The target was a sigma-70 family RNA polymerase sigma factor from Atopobiaceae, possibly a single domain of the protein. Its site comprised an arginine-rich helical surface and neighbouring loops, mostly toward the C-terminal end.

Target sequence: MPMRAKGPLETLEVARESRVGIRALDRRQGDPVADGMDDEAFASQVQARSIILGTLSRDIAEAASLISLRVTNPGARVVLYSYYVNGDTYKEIADHMGRSLRWVYDARARGLRELGVDTKEARHRGRGTAAPQATTR

Starting antibody Fv: VH: EVQLVESGGGLVQPGGSLRLSCAASGFSIDDDSIHWVRQAPGKGLEWLGEIDLELPINDYADSVKGRFTISADTSKNTAYLQMNSLRAEDTAVYYCARADGDEYTSAFKYWGQGTLVTVSS VL: DIQMTQSPSSLSASVGDRVTITCRASQDIDDSLAWYQQKPGKAPKLLIYSASTLQSGVPSRFSGSGSGTDFTLTISSLQPEDFATYYCQQNDDSPFTFGQGTKVEIK

Predicted complex (target, then binder):
């Protein structure tokens, strides 16, 4: 059981966490201290931020690609993308689509099934009507 | 074995209130949704609403929205249907139902036996 | 809300007959349709879900077909225990509406 091999569900969950991380980095931007002794520290901070953003963006792109390549049901594609890639809540998706929360959850389950995910085990991971929390790596 | 047992039905006057219970066994209501469906005498089936504590969901049909409330008590593994402002057209047999949790569908594999509510002056 | 129109409202048939009941949705529900059988004084019994998937323990003479808006329940050779009322139900979106029912009576 290799820890580096991510299944489809983990790929999606990581992407949602990475979207939260990007939003958190955007909120914290603009607090560097600037003076001559801090030039090298500032450049290191900018570089570290860029590396973190690149990693988070790659996580999101991997999930988007997975959905695009392997999920064919139109409703399932929209729901998986909105939830995992955009970081929307189930309520926001339901409101946008003009559908019930039940429909949104069922569409997510349908898409996960297309990815070979056991939707029974994924049920508790699908909880949440709130925006994703920020992750820091 | 999955079982659902409704109780609390009876005779009530228009404008009155009644609370129905749906006692579940063989599964935890934390893990699955409970739906309420009614059938007026000699009539068809009407979905009323659902509760799902895990997702969560608490949805109602327009015909009962604002008058009926679905709740649950996990310590008793029981769902409730609180019915207020009852009308004669609410006279029906009331069922609770559960989908097969493995399918993530609202096709109801499990039903209680039903409890009769009669709204009459 | 998604309206479910079921036809016929009743039919008379003999043992051994092939019986066909139709159900039409007011919008595309893909394959999110269930069929139930109900006998007097009893709770409904799930026969078919996902339009064509036979529920465990249901005799193979029952079959379902269709997708989108038009669905059919077929009983290939009617048996004495099949005289009942049949309901379709969409489970695509809340509220999960039922058809009006089809009563299958002995001829």
């Amino acid at each position: 059981m290799p820890m580096r091999a991510k299944g489809p569900l983990e790929t999606l969950e990581v992407a949602r966490e990475s979207r939260v991380g990007i939003r958190a980095l955007d909120r914290r931007q603009g607090d560097p201290v600037a003076d001559g002794m801090d030039d090298e520290a500032f450049a290191s901070q900018v570089q570290a931020r860029s590396i973190i953003l690149g990693t988070l963006s790659r996580d999101i792109a991997e999930a988007a690609s997975l959905i695009s390549l392997r999920v064919t049901n139109p409703g399932a594609r929209v729901v998986l993308y909105s939830y995992y890639v955009n970081g929307d809540t189930y309520k926001e998706i339901a409101d946008h689509m003009g559908r019930s929360l039940r429909w949104v959850y069922d569409a997510r389950a349908r898409g996960l099934r297309e990815l070979g995910v056991d939707t029974k085990e994924a049920r508790h991971r699908g909880r949440g009507t709130a925006a994703p929390q920020a992750t820091t790596r | 074995e999955v079982q659902l047992v409704e109780s609390g039905g009876g005779l009530v006057q228009p404008g009155g209130s009644l609370r129905l219970s749906c006692a579940a066994s063989g599964f935890s209501i934390d893990d699955d949704s409970i739906h309420w469906v009614r059938q007026a005498p000699g009539k068809g089936l009407e979905w009323l609403g659902e509760i799902d504590l895990e997702l969560p969901i608490n949805d109602y049909a327009d015909s009962v929205k604002g008058r009926f409330t679905i709740s649950a008590d996990t310590s008793k593994n029981t769902a409730y249907l609180q019915m207020n402002s009852l009308r004669a057209e609410d006279t029906a047999v009331y069922y609770c139902a559960r989908a097969d949790g493995d399918e993530y569908t609202s096709a109801f594999k499990y039903w209680g036996q039903g409890t009769l509510v009669t709204v009459s002056s | 809300d998604i309206q479910m129109t079921q036809s016929p409202s009743s039919l008379s048939a003999s043992v051994g007959d092939r019986v066909t009941i139709t159900c039409r949705a007011s919008q595309d529900i893909d394959d999110s349709l269930a069929w139930y059988q109900q006998k007097p004084g009893k709770a409904p019994k799930l026969l078919i879900y996902s339009a064509s998937t036979l529920q465990s323990g249901v005799p193979s003479r029952f079959s379902g077909s269709g997708s989108g808006t038009d669905f059919t329940l077929t009983i290939s050779s009617l048996q004495p225990e099949d005289f009942a009322t049949y309901y379709c139900q969409q489970n695509d979106d809340s509220p999960f509406t039922f058809g009006q029912g089809t009563k299958v009576e002995i001829k």

All structures and outcomes were computed, so statements about binding describe the quality of a predicted interface and were never tested experimentally. Binder residues are marked HC (heavy chain) or LC (light chain) and numbered sequentially along each chain; unmarked residues belong to the target.

The first trial concerned HC Ser33→Ala/Glu50→Asn/Ser106→Ala, which was predicted to hurt binding severely. In the starting design, HC Glu50 formed a salt bridge with Arg102, and both serines grazed the same arginine. The variant could not be placed reliably on the target. Loss of the carboxylate was a plausible cause, although the three changes were not separated.

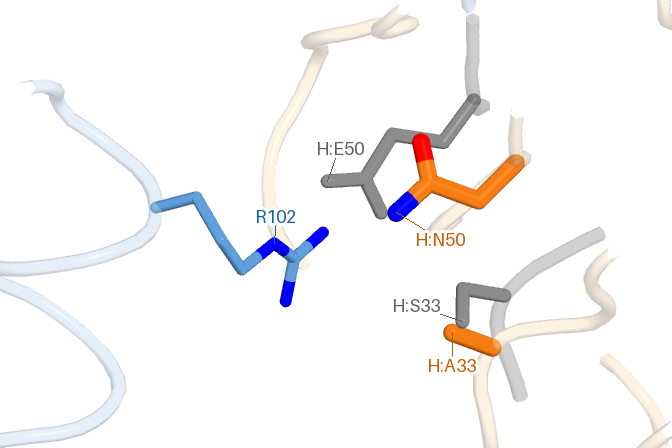
HC Glu50→Asn/Ser33→Ala beside Arg102, with old side chains in gray, new ones in orange and the target residue in blue. Here and below, any dashes link polar atoms that lie close in one sampled model; the text follows the consensus of the predictions, so the two can differ.

In the second trial, the HC Leu55→His/LC Asp30→Glu substitutions enhanced predicted affinity and were carried forward as the working design. HC His55 kept the leucine's packing and backbone hydrogen bond with Tyr105, while LC residue 30 still only brushed Asn73. Elsewhere, HC Glu54 gained a hydrogen bond to the His124 backbone and HC Asp52 lost its salt bridge with Arg123. Contacts at the changed positions did not explain the gain.

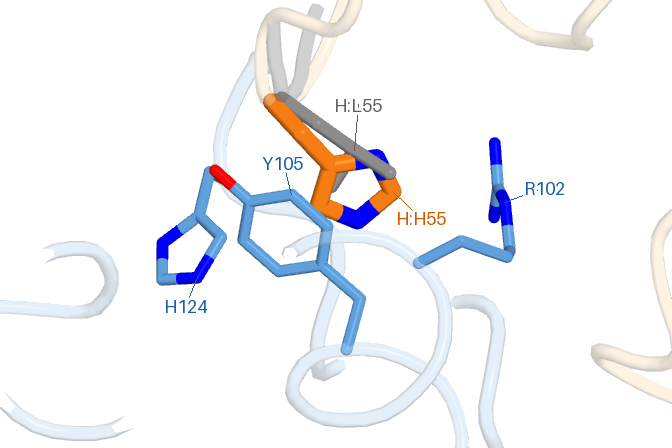
HC Leu55→His near Arg102, Tyr105 and His124, with the old binder laid onto the new pose.

Following HC Tyr104→Lys/LC Asp31→Asn, the binder was expected to bind about as tightly as the working design, which was retained. HC Tyr104 had rested against Ala109 and Thr119, whereas the lysine only skimmed Arg113 in a shifted pose. LC residue 31 made no lasting contact in either form. The aromatic ring therefore seemed dispensable here.

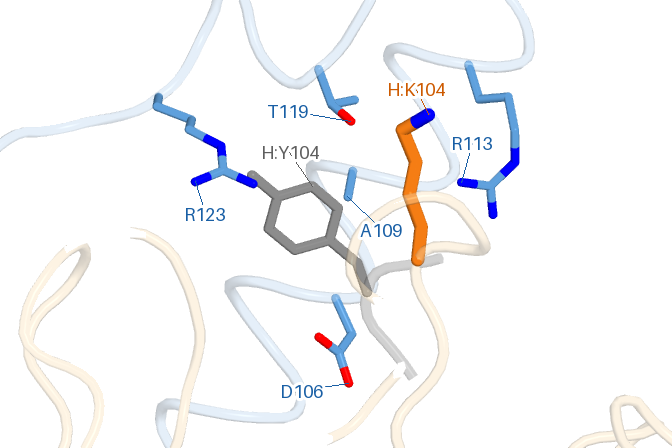
HC Tyr104→Lys with Ala109, Arg113 and Thr119.

The HC Tyr104→Asn/LC Asp93→Val variant was a far weaker predicted binder than the working design. LC Asp93 had formed a salt bridge with Arg99, hydrogen-bonded to the side chain and backbone of Ser100, and lain against Trp103. No dependable pose emerged for the variant. Since HC Tyr104 had just proved replaceable, the likelier cause was the valine, whose side chain can form neither salt bridges nor hydrogen bonds.

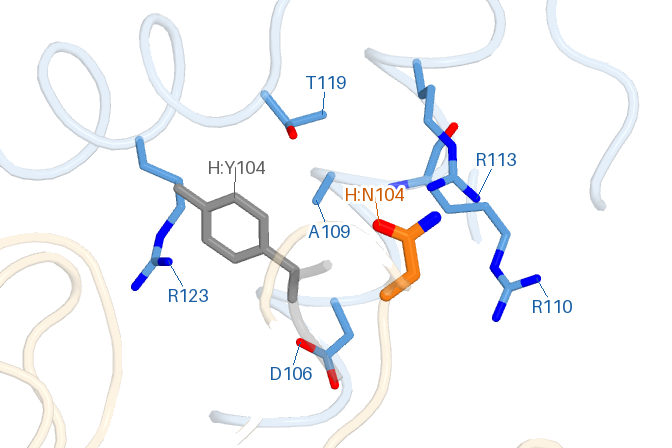
HC Tyr104→Asn among Ala109, Arg110, Arg113 and Thr119.

The fifth trial modelled HC Asn58→Trp/LC Asp93→Ser, which appeared to impair predicted binding greatly. HC Asn58 had no stable target contact to lose, and the variant's placement was again uncertain. Serine is polar but lacks the charge that paired LC Asp93 with Arg99. This pointed once more to the aspartate, though the bulky tryptophan may have contributed.

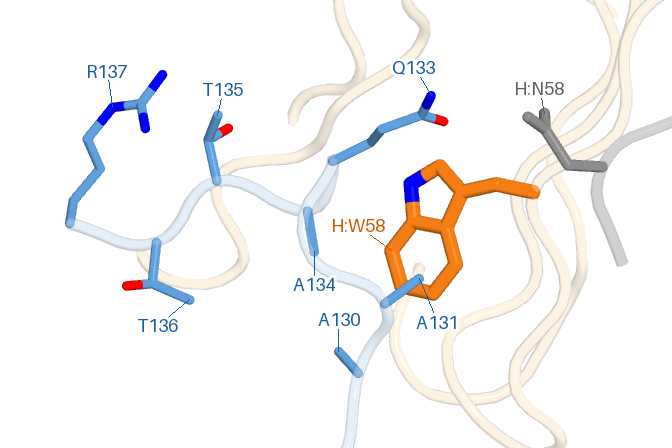
HC Asn58→Trp beside the target's C-terminal residues, including Ala131, Ala134 and Thr135.

The binder bearing HC His55→Lys/Asn58→Ile/Gly101→Pro was computed to engage the target much less tightly than the working design. Of the original residues, only HC His55 had a steady partner, Tyr105, and the variant gave no trustworthy pose. Lysine added positive charge near a basic surface, and proline could have constrained the third heavy-chain loop, but neither effect was isolated.

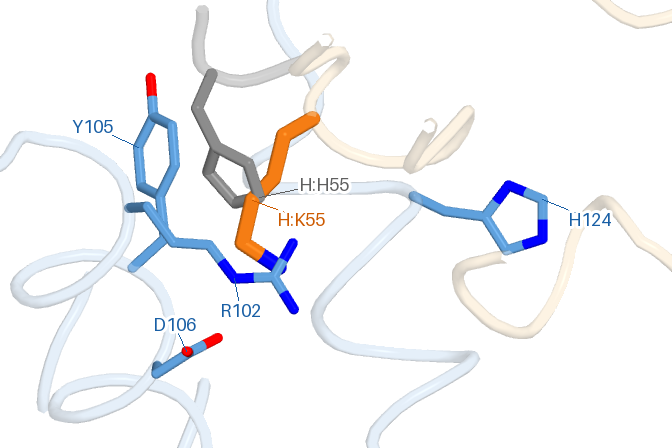
HC His55→Lys near Arg102, Tyr105, Asp106 and His124.

The seventh trial turned to HC Asp30→Glu/HC Ile51→Phe/LC Phe96→Leu, which hurt predicted binding severely. LC Phe96 had packed against Arg102, while neither heavy-chain residue consistently touched the target. With no reliable model of the new complex, the cause remained open. A larger side chain at HC position 51 might have disturbed its neighbours, HC Glu50 and HC Asp52, which both held Arg102.

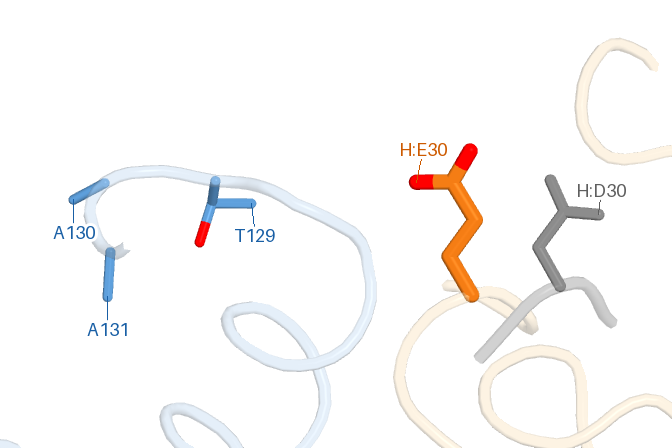
HC Asp30→Glu with Thr129, Ala130 and Ala131.

The HC Leu53→Ile/LC Asp92→Arg substitutions sharply reduced predicted affinity. LC Asp92 had formed a salt bridge with Arg99; its replacement lay against that residue, bringing two positive charges together. The pose shifted, and HC Glu54 lost its bond to His124, while HC Asp52 and HC His55 gained contacts with Arg123. HC residue 53 had no steady contact before or after, making repulsion the more plausible explanation.

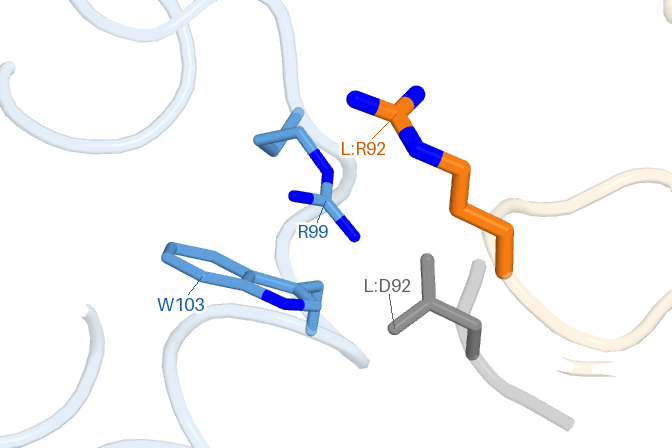
LC Asp92→Arg beside Arg99 and Trp103.

Following HC Tyr104→His/LC Phe96→Ala, predicted binding was about as tight as before, and the working design stood. In a shifted pose, the histidine packed against Ala109 and Arg113 instead of Ala109 and Thr119. LC Ala96 no longer reached Arg102. That contact thus seemed inessential, casting suspicion on the heavy-chain changes of the seventh trial.

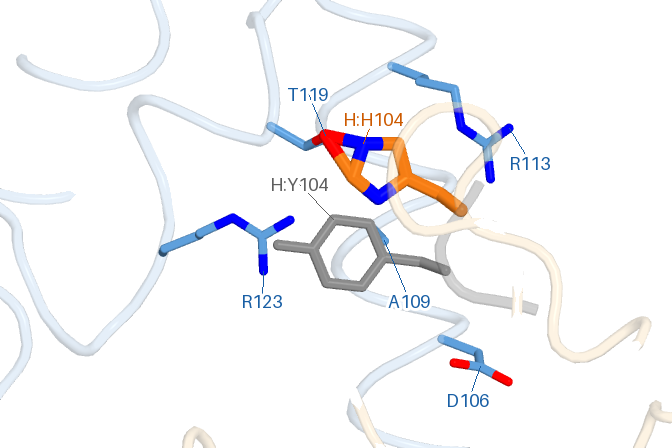
HC Tyr104→His with Ala109, Arg113 and Thr119.

The HC Asn58→Leu/LC Asp92→Phe variant was a stronger predicted binder and became the working design. LC Phe92 exchanged the salt bridge with Arg99 for packing against both Arg99 and Trp103, and LC Gln27 gained a hydrogen bond to Arg99. An aromatic ring can lie along arginine and tryptophan without the repulsion inferred for LC Arg92. HC residue 58 still lacked a steady contact, although a contribution from it could not be excluded.

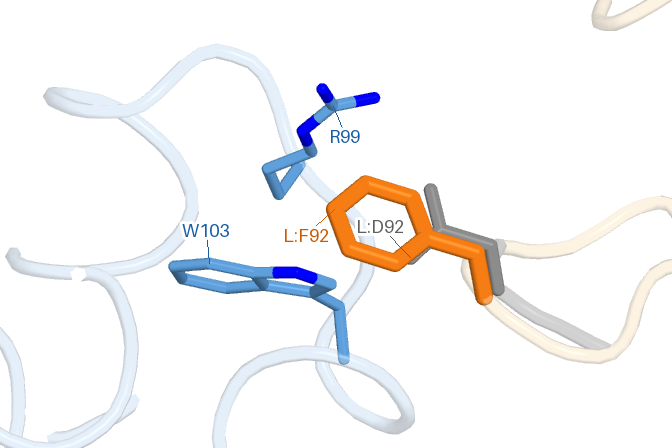
LC Asp92→Phe beside Arg99 and Trp103.

Modelled next was HC Asp52→Glu/LC Asp93→Glu, which appeared to impair computed binding greatly. HC Glu52 kept the salt bridge with Arg102 and added one with Arg123. LC Glu93 preserved the polar contacts with Arg99 and Ser100 but lost the packing against Arg99 and Trp103. LC Gln27 also lost its bond to Arg99, while LC Ser32 gained one to Arg110. The longer side chains may have fitted less well, but these contacts hardly accounted for so large a loss.

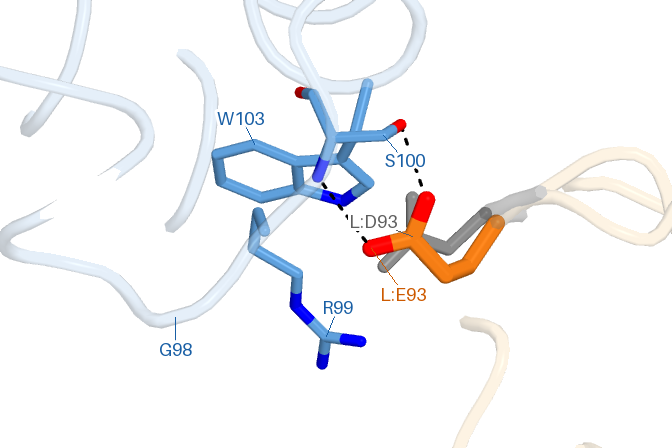
LC Asp93→Glu with Arg99, Ser100 and Trp103.

The binder bearing HC Asp32→Ile/LC Asn91→Asp was predicted to engage the target about as tightly as the working design and was not adopted. HC residue 32 lost a salt bridge with Arg123, and LC residue 91 lost a glancing contact with Asp106. The pose moved, and a new backbone hydrogen bond from HC Glu103 to Arg113 may have compensated.

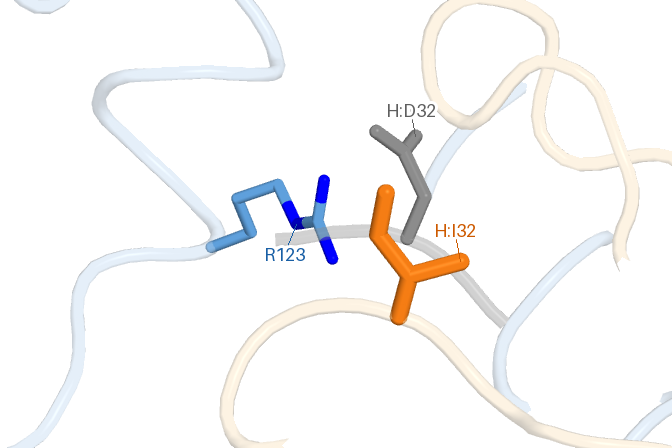
HC Asp32→Ile beside Arg123.

The thirteenth trial concerned HC Asp30→Ser/HC Pro56→Gly/LC Ser94→Thr, which helped predicted binding and was carried forward. LC Ser94 had only grazed Ser100, whereas the threonine hydrogen-bonded to it and packed against Arg102, as suits a side chain with both a hydroxyl and a methyl group. Neither new heavy-chain residue held a steady contact. HC Tyr104 gained a hydrogen bond to the Val117 backbone and HC Ser106 one to Asp106, while HC Asp102 lost its salt bridge with Lys120. Threonine offered the most direct explanation, but the changes were tested only together.

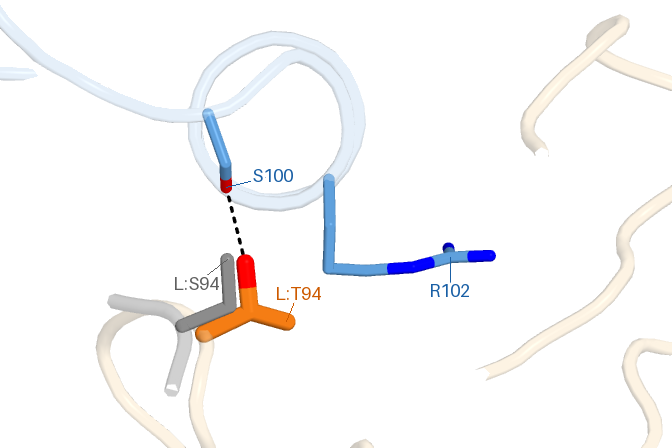
LC Ser94→Thr with Ser100 and Arg102.

The HC His55→Lys/Tyr104→Glu substitutions were roughly neutral for predicted affinity and were not kept. HC Lys55 preserved the contacts with Tyr105 despite lying near the like-charged Arg102. HC Tyr104 had contacted Ala109, Arg113, Val117, Thr119 and Ala122; the glutamate retained only Thr119. The pose shifted and HC Asp102 regained its salt bridge with Lys120, perhaps offsetting the loss. Lysine alone was therefore a doubtful explanation for the sixth trial.

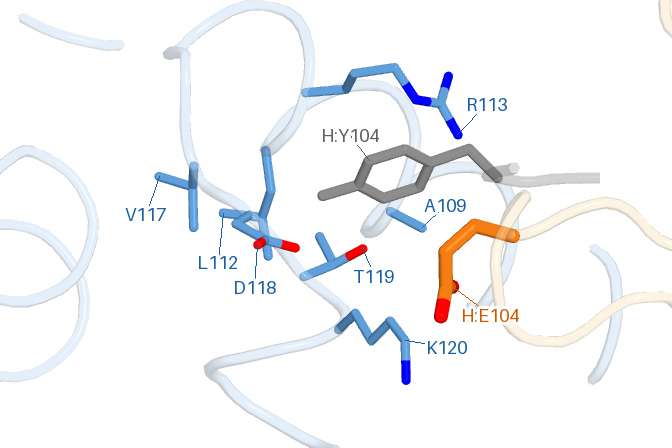
HC Tyr104→Glu among Ala109, Arg113, Val117, Thr119 and Lys120.

Following HC Asp102→Glu/Tyr104→Glu/Lys109→Ala, the binder was expected to bind about as tightly as the working design, which stayed unchanged. In a shifted pose, HC residue 102 went from brushing Thr119 to packing against Lys120, and HC Glu104 kept only a faint contact with Arg113. HC residue 109 had no steady contact in either form. The tyrosine's broad contacts again seemed to matter less than their extent suggested.

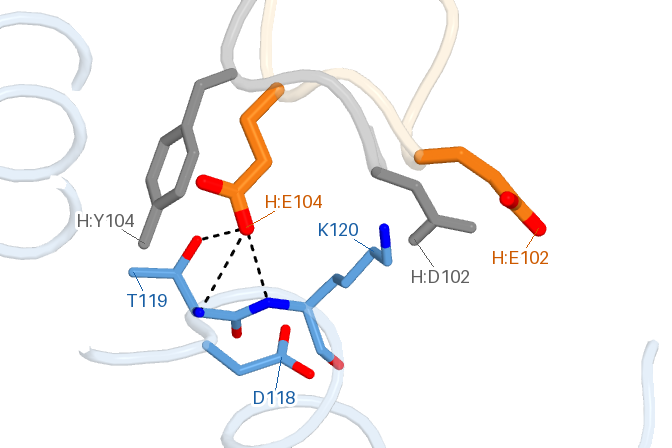
HC Tyr104→Glu/Asp102→Glu near Asp118, Thr119 and Lys120, with the old binder laid onto the new pose.

The best design overall came from the thirteenth trial and combined HC Asp30→Ser/Leu55→His/Pro56→Gly/Asn58→Leu with LC Asp30→Glu/Asp92→Phe/Ser94→Thr. It was predicted to bind far better than the starting design, with a confidently modelled interface. In that complex, HC Leu53 and HC Leu58 rested against Pro132, and LC Glu30 formed a hydrogen bond with Asn73 and a salt bridge with Arg110.

Final design: VH: EVQLVESGGGLVQPGGSLRLSCAASGFSISDDSIHWVRQAPGKGLEWLGEIDLEHGILDYADSVKGRFTISADTSKNTAYLQMNSLRAEDTAVYYCARADGDEYTSAFKYWGQGTLVTVSS VL: DIQMTQSPSSLSASVGDRVTITCRASQDIEDSLAWYQQKPGKAPKLLIYSASTLQSGVPSRFSGSGSGTDFTLTISSLQPEDFATYYCQQNFDTPFTFGQGTKVEIK

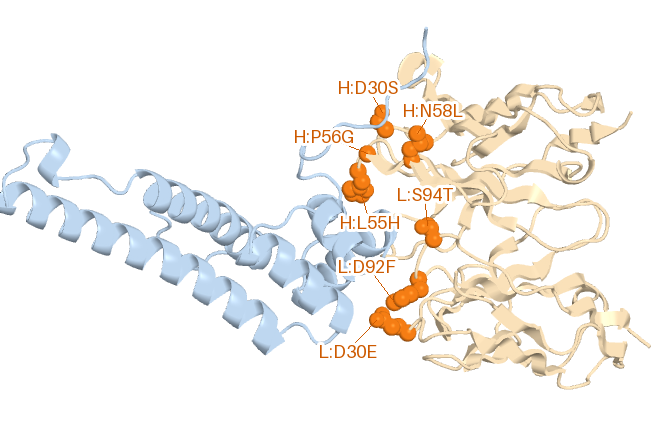
The whole final complex, with the target in pale blue, the binder in pale orange and side chains that differ from the start as orange spheres.

Overall, the predictions favored a binder that combined acidic side chains with close packing along the target's Arg99 to Tyr105 stretch. HC Glu50 and HC Asp52 paired with Arg102, while the short carboxylate side chain of LC Asp93 held Arg99 and Ser100. Around these, the preferred design had an aromatic ring at LC position 92 against Arg99 and Trp103, threonine at LC position 94, and HC His55 and the hydrophobic HC Ile57 against Tyr105. HC position 104 accepted lysine, histidine or glutamate, and the salt bridges to Lys120 and Arg123 appeared expendable.

The predictions disfavored variants that neutralized HC Glu50, placed a positive charge against Arg99, or replaced LC Asp93, even with glutamate. Proline at HC position 101 and phenylalanine at HC position 51 were also suspect. Each of these changes came with others, so the case for avoiding it remained an inference, best supported at LC Asp93.